# Reading the interface of a nanobody against a DUF2268 protein

The starting design is a 124-residue nanobody (VHH) that sits on a DUF2268 domain-containing protein from the Patescibacteria group, mainly through CDR3 and CDR2. Every structure and every effect on binding described here comes from computation, with no experiment behind it.

Target: MKIKLNKQLDKEVYSAFRESVFGGADFGKKIRDDHPGITKENHIEYIDTFYKTHEQELLNTLEDTKKCFSEIKEALFTELSKYFGRDFSKENYTCYLSIFDCNPRYIETKTFQVYYKRPHHLRKEVIAHELTHFAFYDFCYSIGIKDSKALWELSEIFNVIFLNLPSIHNAIGAEELLFYPDLKEKLEAIKLIWEKQLGAKEFVMESVKYLESR

Starting design: EVQLLESGGGEVQPGGSLRLSCAASGFTFSESALSWYRQAPGKQREWVSTIQSNGSIDYAESVKGRFTISRDNAKNTLYLQMSSLRAEDTAVYYCATWVLQGRRTGIYFFQAYWGQGTLVTVKP

Co-folded model of the target and the binder:
Amino acid sequence: MKIKLNKQLDKEVYSAFRESVFGGADFGKKIRDDHPGITKENHIEYIDTFYKTHEQELLNTLEDTKKCFSEIKEALFTELSKYFGRDFSKENYTCYLSIFDCNPRYIETKTFQVYYKRPHHLRKEVIAHELTHFAFYDFCYSIGIKDSKALWELSEIFNVIFLNLPSIHNAIGAEELLFYPDLKEKLEAIKLIWEKQLGAKEFVMESVKYLESR
Amino acid sequence: EVQLLESGGGEVQPGGSLRLSCAASGFTFSESALSWYRQAPGKQREWVSTIQSNGSIDYAESVKGRFTISRDNAKNTLYLQMSSLRAEDTAVYYCATWVLQGRRTGIYFFQAYWGQGTLVTVKP
């Protein structure tokens, strides 16, 4: 996985999120709280100055983010490759360290962002979470499954089940939790399908069929 | 399901005009920021413009004064009015948005969605 700084991408992230309110969360406010003095008019200059004046902290966090990945890499890709029958460690993943806590992901380019102020253990969790999504979607597309609400629901449920496997949980050091309360009943139903110990294709197809019927 | 569908691309003479449209569905359009991006052959995808849910607008320096982004929340449609077109504006144009896909305690995840693109060609 490539782990990089991208000052230009942060300028685009600012423009995308500076007035965004989503799910009751005000990301424009979060940006302004994290970066007092940033404005629409000054953001290019502000971001350029921030990268210059915080260069050493950003580089240190970048190197520490590489360590975050190295701590989970073997356990995560061993389990993903075993389950899906494919070597995901050879895919071209990109992690950008960002000065903004907005966390966009790009499925088509296998690209995601991690906030530079996020603690080491939480950056491990974000990396594991995002890489598991990429592997899950790659597999589902390879067997002809198209985007749908059911597939999105399964992607979130799969992360809860898969990232809590003992070897992955031990590498991360934390439990993966379900974020969406209205998926709770679906999670329990999908766990029963998981317990049948089906192959990945059969698990995905049976689970999507269940979710579509709901 | 989030869907973004661009239209309005085509061939145009230098100095000409085109209006691009992006029909959107599967997310709360009126609460979302929406963007136009473009990708010329052999180049990286380039940000063009963003319009916020509150109507606030940003433009890339290369298009300021020539392009106008707008939105119609009643029709769930994003627009890009392009004028004074130049050869360097030749690209595939994409609309984009970010949709909340998950959260952990104190962490929010957004997934970027892109349309299929619409080709704009500025001929000599």

Numbering is sequential along each chain, with no antibody scheme applied. In CDR3, the backbones of F110 and A112 pair with the target's N103 to R105 stretch, while W98, L100, Y108 and F110 cover a patch formed by the target's F17, F22 and F27. Binder R104 forms salt bridges with target E125 and E176. CDR2 lies against target S15, R18 and E19.

## Mutant 1: A112W

Predicted binding strength for A112W is lower than for the starting design. Binder A112 pairs its backbone with target R105 and rests on Y106, whereas the tryptophan mutant cannot be placed reliably. The indole is probably too bulky beside that strand.

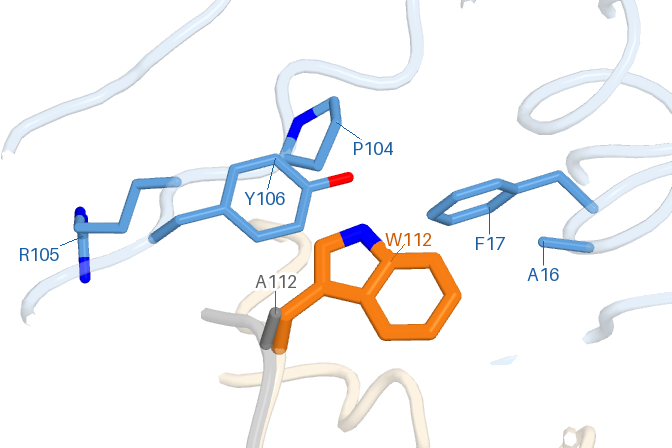
A112W laid onto the earlier pose, with the old side chain gray, the new one orange, and target residues including R105 and Y106 blue. The close-ups each come from a single predicted structure, whose polar contacts are dashed; the discussion ignores those that don't recur across predictions.

## Mutant 2: F110Y

F110Y is expected to make the starting design bind worse. Binder F110 nestles among the target's F17, F22 and F27, and tyrosine leaves the binding mode uncertain. A likely cost is burying a hydroxyl among nonpolar rings.

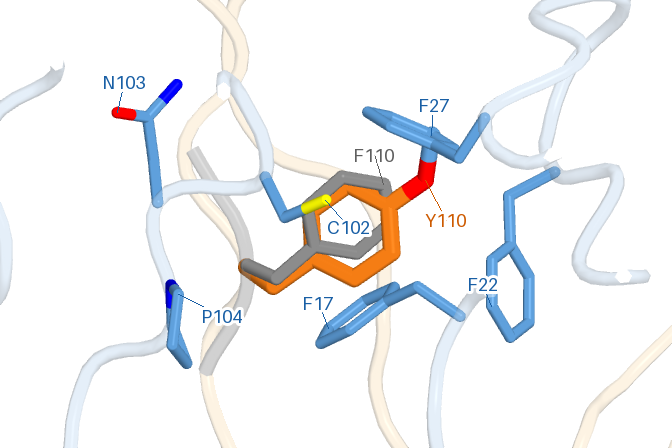
F110Y among target F17, F22 and F27.

## Mutant 3: W98V/L100R

Judged against the starting design, W98V/L100R confers diminished predicted binding. Binder W98 covers target A16 and F17, and L100 touches target F22. No dependable pose emerges for the mutant. Shrinking one hydrophobic residue or charging the other could each be responsible.

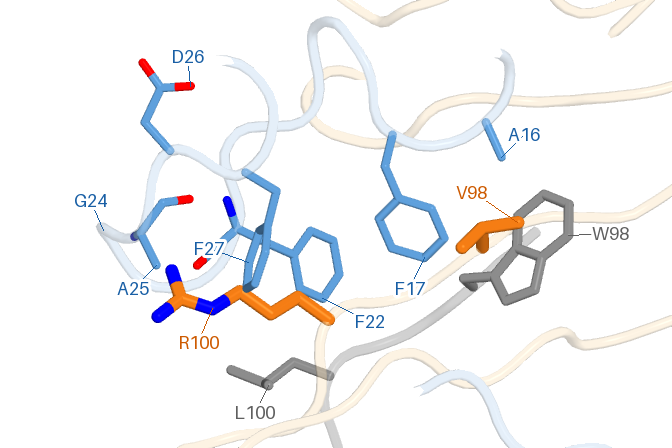
W98V/L100R laid onto the earlier pose, near target A16, F17 and F22.

## Mutant 4: R103Q/F110H

Introduced into the starting design, R103Q/F110H compromises the computed affinity. Binder R103 originally leans on target F179, and F110 fills the phenylalanine cluster; their replacements cannot be located with confidence. Histidine may be too polar for the cluster, though R103Q could share the blame.

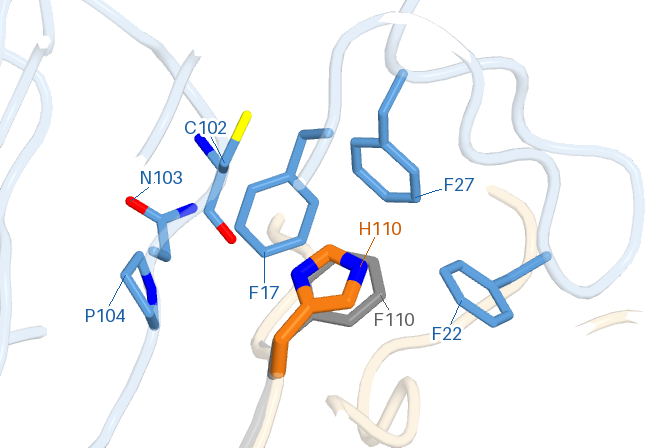
F110H with target F17, F22 and F27.

## Mutant 5: N54S/I57T

In the model, N54S/I57T looks like a better binder than the starting design. Binder N54 only rests against target E19, while S54 hydrogen bonds to it, a natural pairing of hydroxyl and carboxylate. T57 keeps the backbone hydrogen bond to target K40. The new bond may help, but neither mutation is tested alone. This becomes the working design.

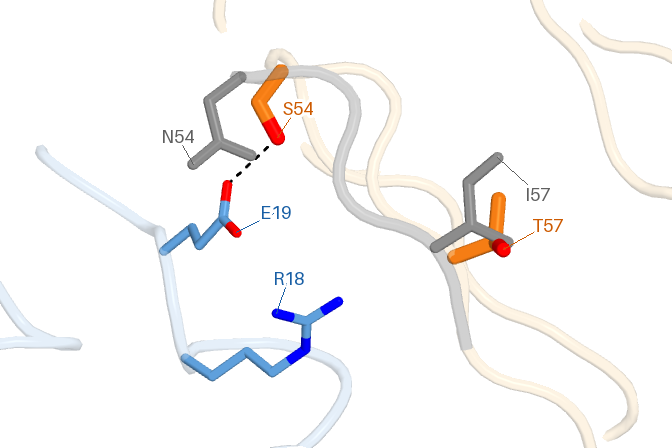
N54S/I57T with target R18 and E19.

## Mutant 6: A112L

Engineered into the working design, A112L leaves predicted binding about the same. Leucine retains the backbone pairing with target R105 and the contact with Y106. Elsewhere, binder R45 loses its salt bridge to target E108 and binder W114 leaves Y106, which may offset any extra packing. Alanine stays for now.

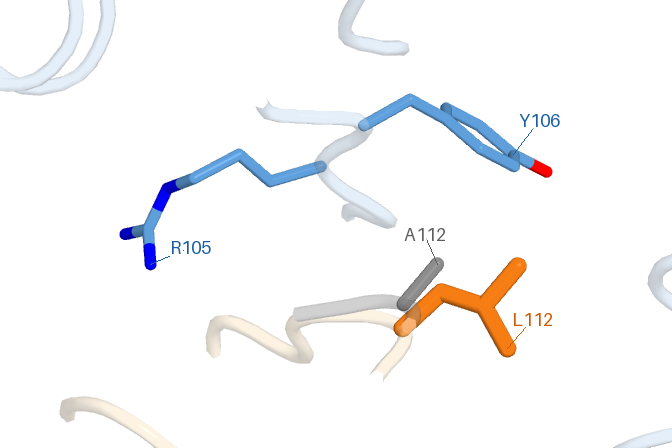
A112L beside target R105 and Y106.

## Mutant 7: D58V/G102W

Computed binding strength for D58V/G102W is far lower than for the working design. Binder D58 touches target S15 and forms a salt bridge with R18, while the G102 backbone bonds to target Y180. The mutant finds no convincing placement. Valine cannot keep the charge pair and tryptophan may crowd the loop, but the effects are not separated.

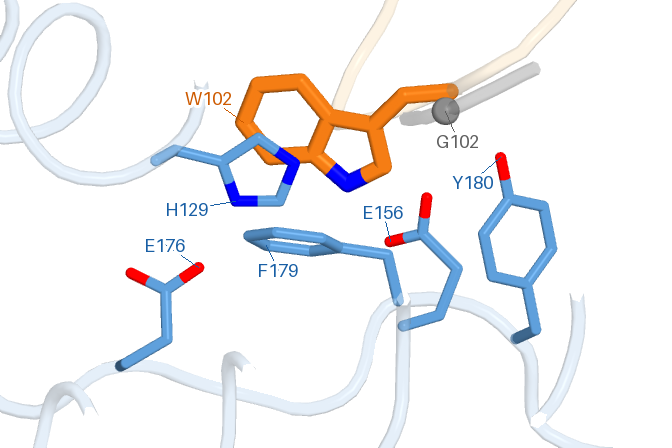
G102W near target E156, F179 and Y180.

## Mutant 8: W98F

W98F is predicted to make the working design bind better. Phenylalanine keeps the tryptophan's contacts with target A16, F17 and Y106 and adds P104. The smaller ring seems to fit this hydrophobic recess more snugly, and F98 is carried forward.

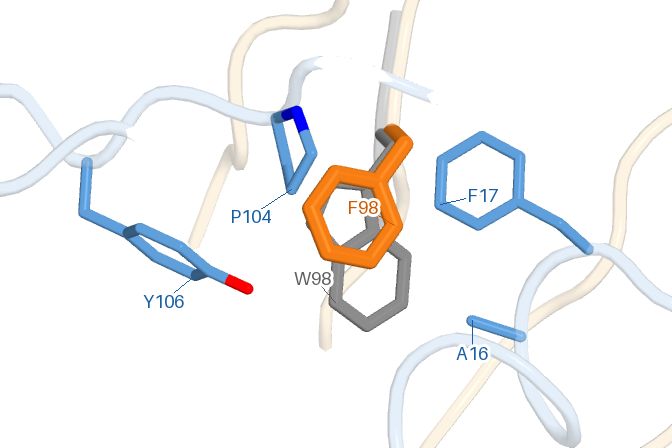
W98F among target A16, F17, P104 and Y106.

## Mutant 9: E31V/G102Y

Against the working design, E31V/G102Y gives diminished modelled binding. Binder position 31, in CDR1, has no lasting target contact either way, and Y102 keeps the backbone bond to target Y180.

The neighbors shift, however. Binder R103 gains salt bridges to target E125 and E176, while R104 loses its E176 bridge and its packing on E125, and binder F109 leaves target H129. Replacing glycine may reshape the loop, although E31V cannot be excluded.

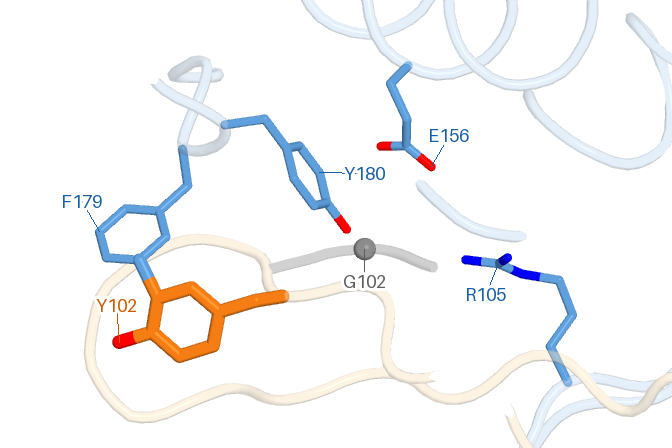
G102Y near target R105, E156, F179 and Y180.

## Mutant 10: T50Y

Introduced into the working design, T50Y severely compromises predicted affinity. Binder T50, in CDR2, sits against S15 on a target helix, and the tyrosine mutant has no well-defined pose. There is probably too little room for a ring.

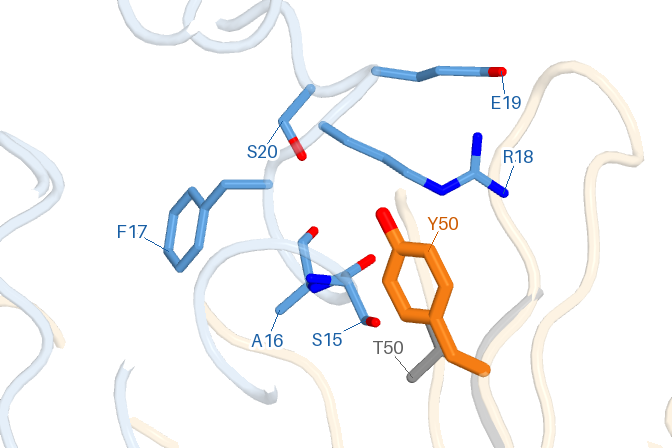
T50Y laid onto the earlier pose, beside target S15 through S20.

## Mutant 11: Y108N

By prediction, Y108N looks like a worse binder than the working design. Asparagine keeps the backbone bond to target N103 and still touches F27, but no longer reaches A25. The broad tyrosine ring apparently covers this surface better than a short amide.

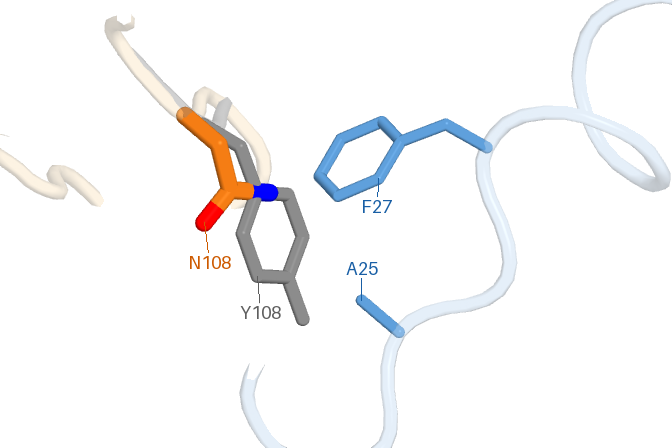
Y108N beside target A25 and F27.

## Mutant 12: A112L

Engineered into the working design, which now carries F98, A112L tightens predicted binding. Like alanine, leucine pairs with target R105 and rests on Y106. The binder's R45 and W114 contacts drop away as before, and its Q111 stops packing against target R105, so the contacts do not explain the gain. Since binder positions 98 and 112 both touch Y106, the smaller F98 may leave leucine more room. L112 is kept.

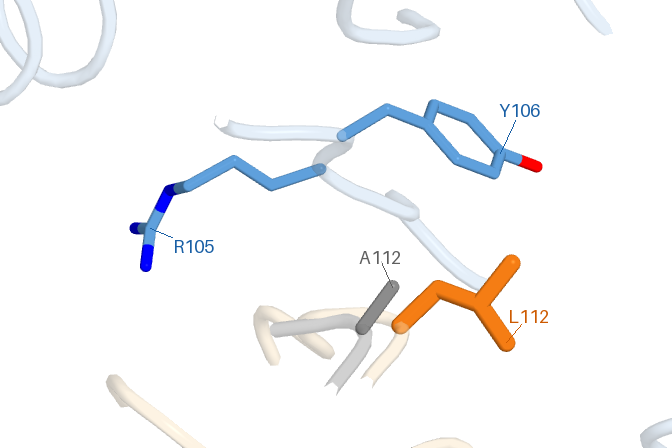
A112L against target R105 and Y106.

## Mutant 13: L112N

Modelled binding strength for L112N is lower than for the working design. Backbone pairing with target R105 and contact with Y106 both persist. Asparagine is close to leucine in size, which suggests that a polar amide is the poorer partner for the Y106 ring.

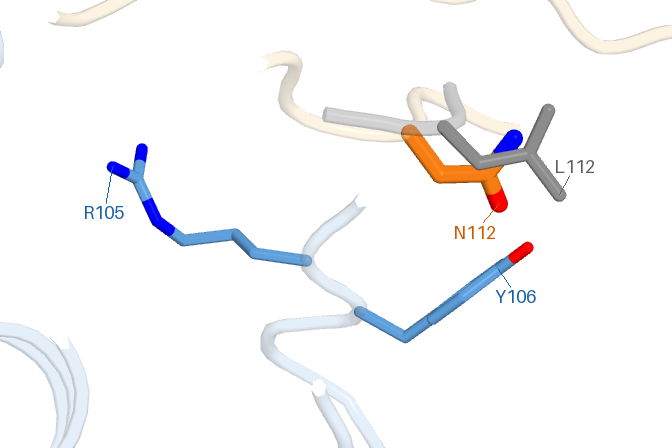
L112N beside target R105 and Y106.

## Mutant 14: Y108T

Y108T is expected to make the working design bind worse. Threonine holds on to target F27 and the backbone bond to N103 but gives up A25, just as asparagine does. Together these mutants suggest that the side chain needs to span both A25 and F27.

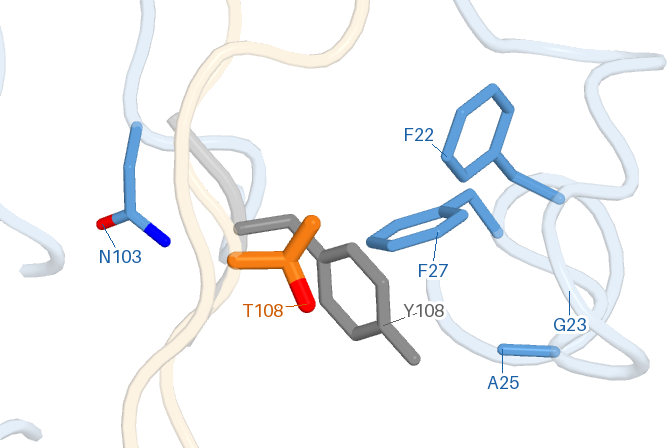
Y108T near target A25, F27 and N103.

## Mutant 15: F110E

Judged against the working design, F110E greatly diminishes computed binding. The ring that meets target F17, F22 and F27 is gone, and no reliable binding mode remains. As with tyrosine and histidine, polarity seems unwelcome here, and burying a full charge would be especially costly.

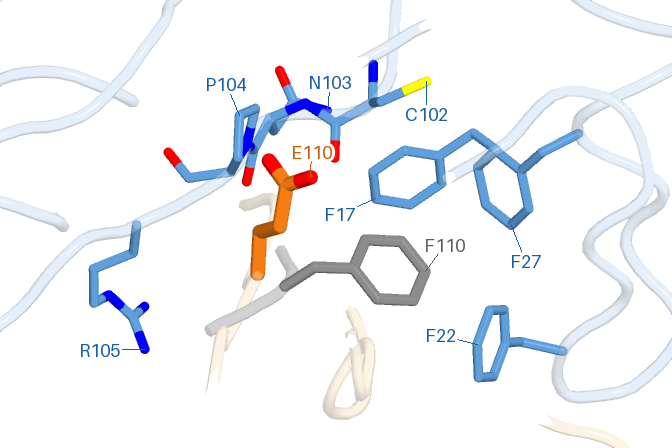
F110E laid onto the earlier pose, among target F17, F22 and F27.

## Mutant 16: R103S/F109H

Placed in the working design, R103S/F109H gives a much poorer predicted affinity. Binder R103 here touches target F179 and Y180 and makes a backbone bond to the latter; serine keeps only F179. Binder F109 lies against target N103, V126, H129 and E130, whereas histidine packs only against V126 and hydrogen bonds to E130. Lost packing at either position may outweigh that bond and the gains elsewhere, such as binder L100 meeting target F22.

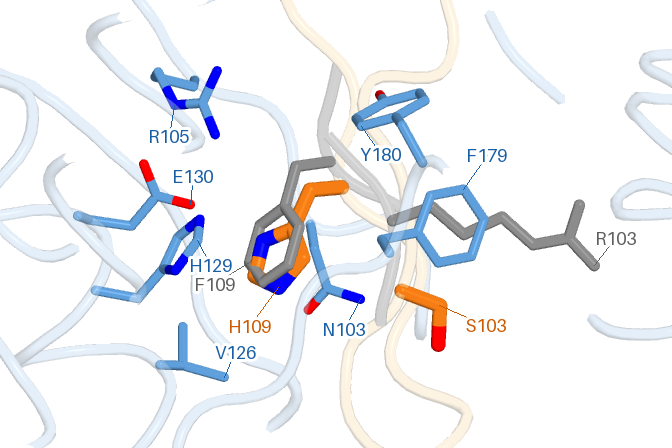
R103S/F109H with target V126, H129, E130, F179 and Y180.

## Mutant 17: Q101S/L112I

In the model, Q101S/L112I looks like a better binder than the working design. Binder position 101 trades a hydrogen bond to target W152 for one to R105, on the strand CDR3 already grips. Isoleucine preserves leucine's contacts with target R105 and Y106, and its β-branched shape generally suits strands. Binder D58 also gains a hydrogen bond to target S15. Either mutation could account for the gain, and both are kept.

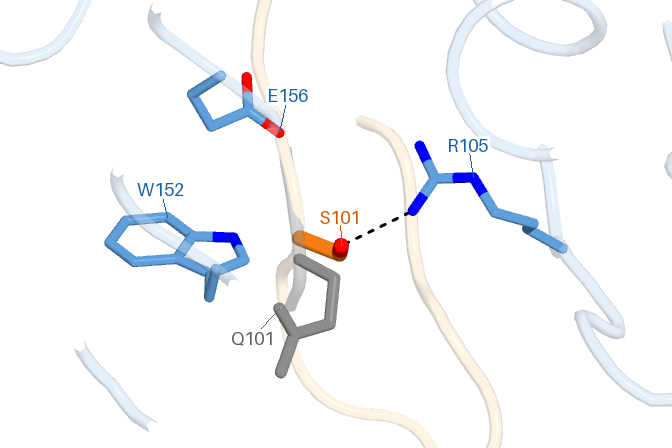
Q101S with target R105, W152 and E156.

## Mutant 18: R103F/I112Y

Engineered into the working design, R103F/I112Y sharply loosens predicted binding. Binder position 103 swaps packing on target F179 for a backbone bond to Y180, while Y112 keeps the contacts with target R105 and Y106. Farther away, binder D58 leaves target S15, and binder A33 and Y37 meet target A16 and E12, respectively. A large ring at 112 may tilt the nanobody, which would fit A112W, but R103F could contribute too.

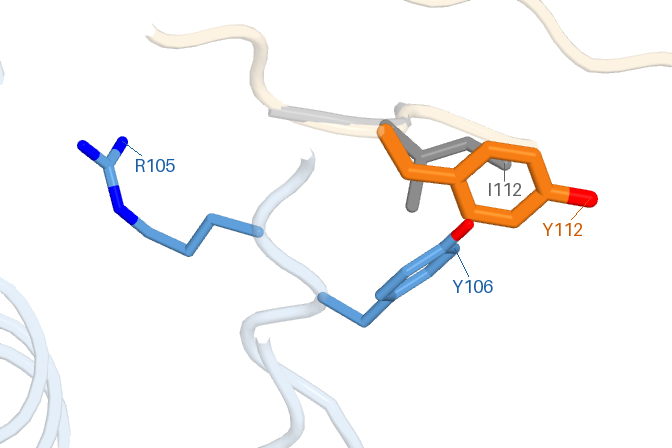
I112Y beside target R105 and Y106.

## The resulting design and what the target wants

The best of the series is mutant 17, which carries N54S/I57T/W98F/Q101S/A112I relative to the start. It is predicted to bind far better than the starting design, and its interface is modelled with confidence.

Final design: EVQLLESGGGEVQPGGSLRLSCAASGFTFSESALSWYRQAPGKQREWVSTIQSSGSTDYAESVKGRFTISRDNAKNTLYLQMSSLRAEDTAVYYCATFVLSGRRTGIYFFQIYWGQGTLVTVKP

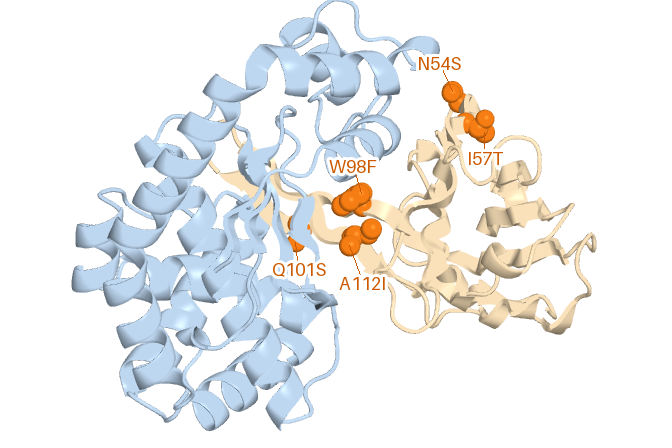
The whole final complex, with the target pale blue, the binder pale orange, and the side chains that differ from the start as orange spheres.

The predictions favor a binder whose CDR3 pairs its backbone with the target's N103 to R105 stretch and surrounds that pairing with aromatic rings. That means phenylalanine at 110 for the target's phenylalanine cluster, phenylalanine at 98, tyrosine at 108 and probably phenylalanine at 109. Alongside F98, binder position 112 does best with a medium aliphatic side chain, leucine or isoleucine.

Around this core, the favored design uses small polar residues, with S54 bonding to target E19 and S101 to target R105, though each arrives with a second mutation. It also retains the charge pairs from binder D58 to target R18 and from binder R104 to target E125 and E176.

On the binder, the predictions argue against polar or charged groups at 110, short polar side chains at 108, an amide or large ring at 112, and a bulky ring at 50. Keeping G102 and R103 is also prudent, although that evidence comes only from double mutants.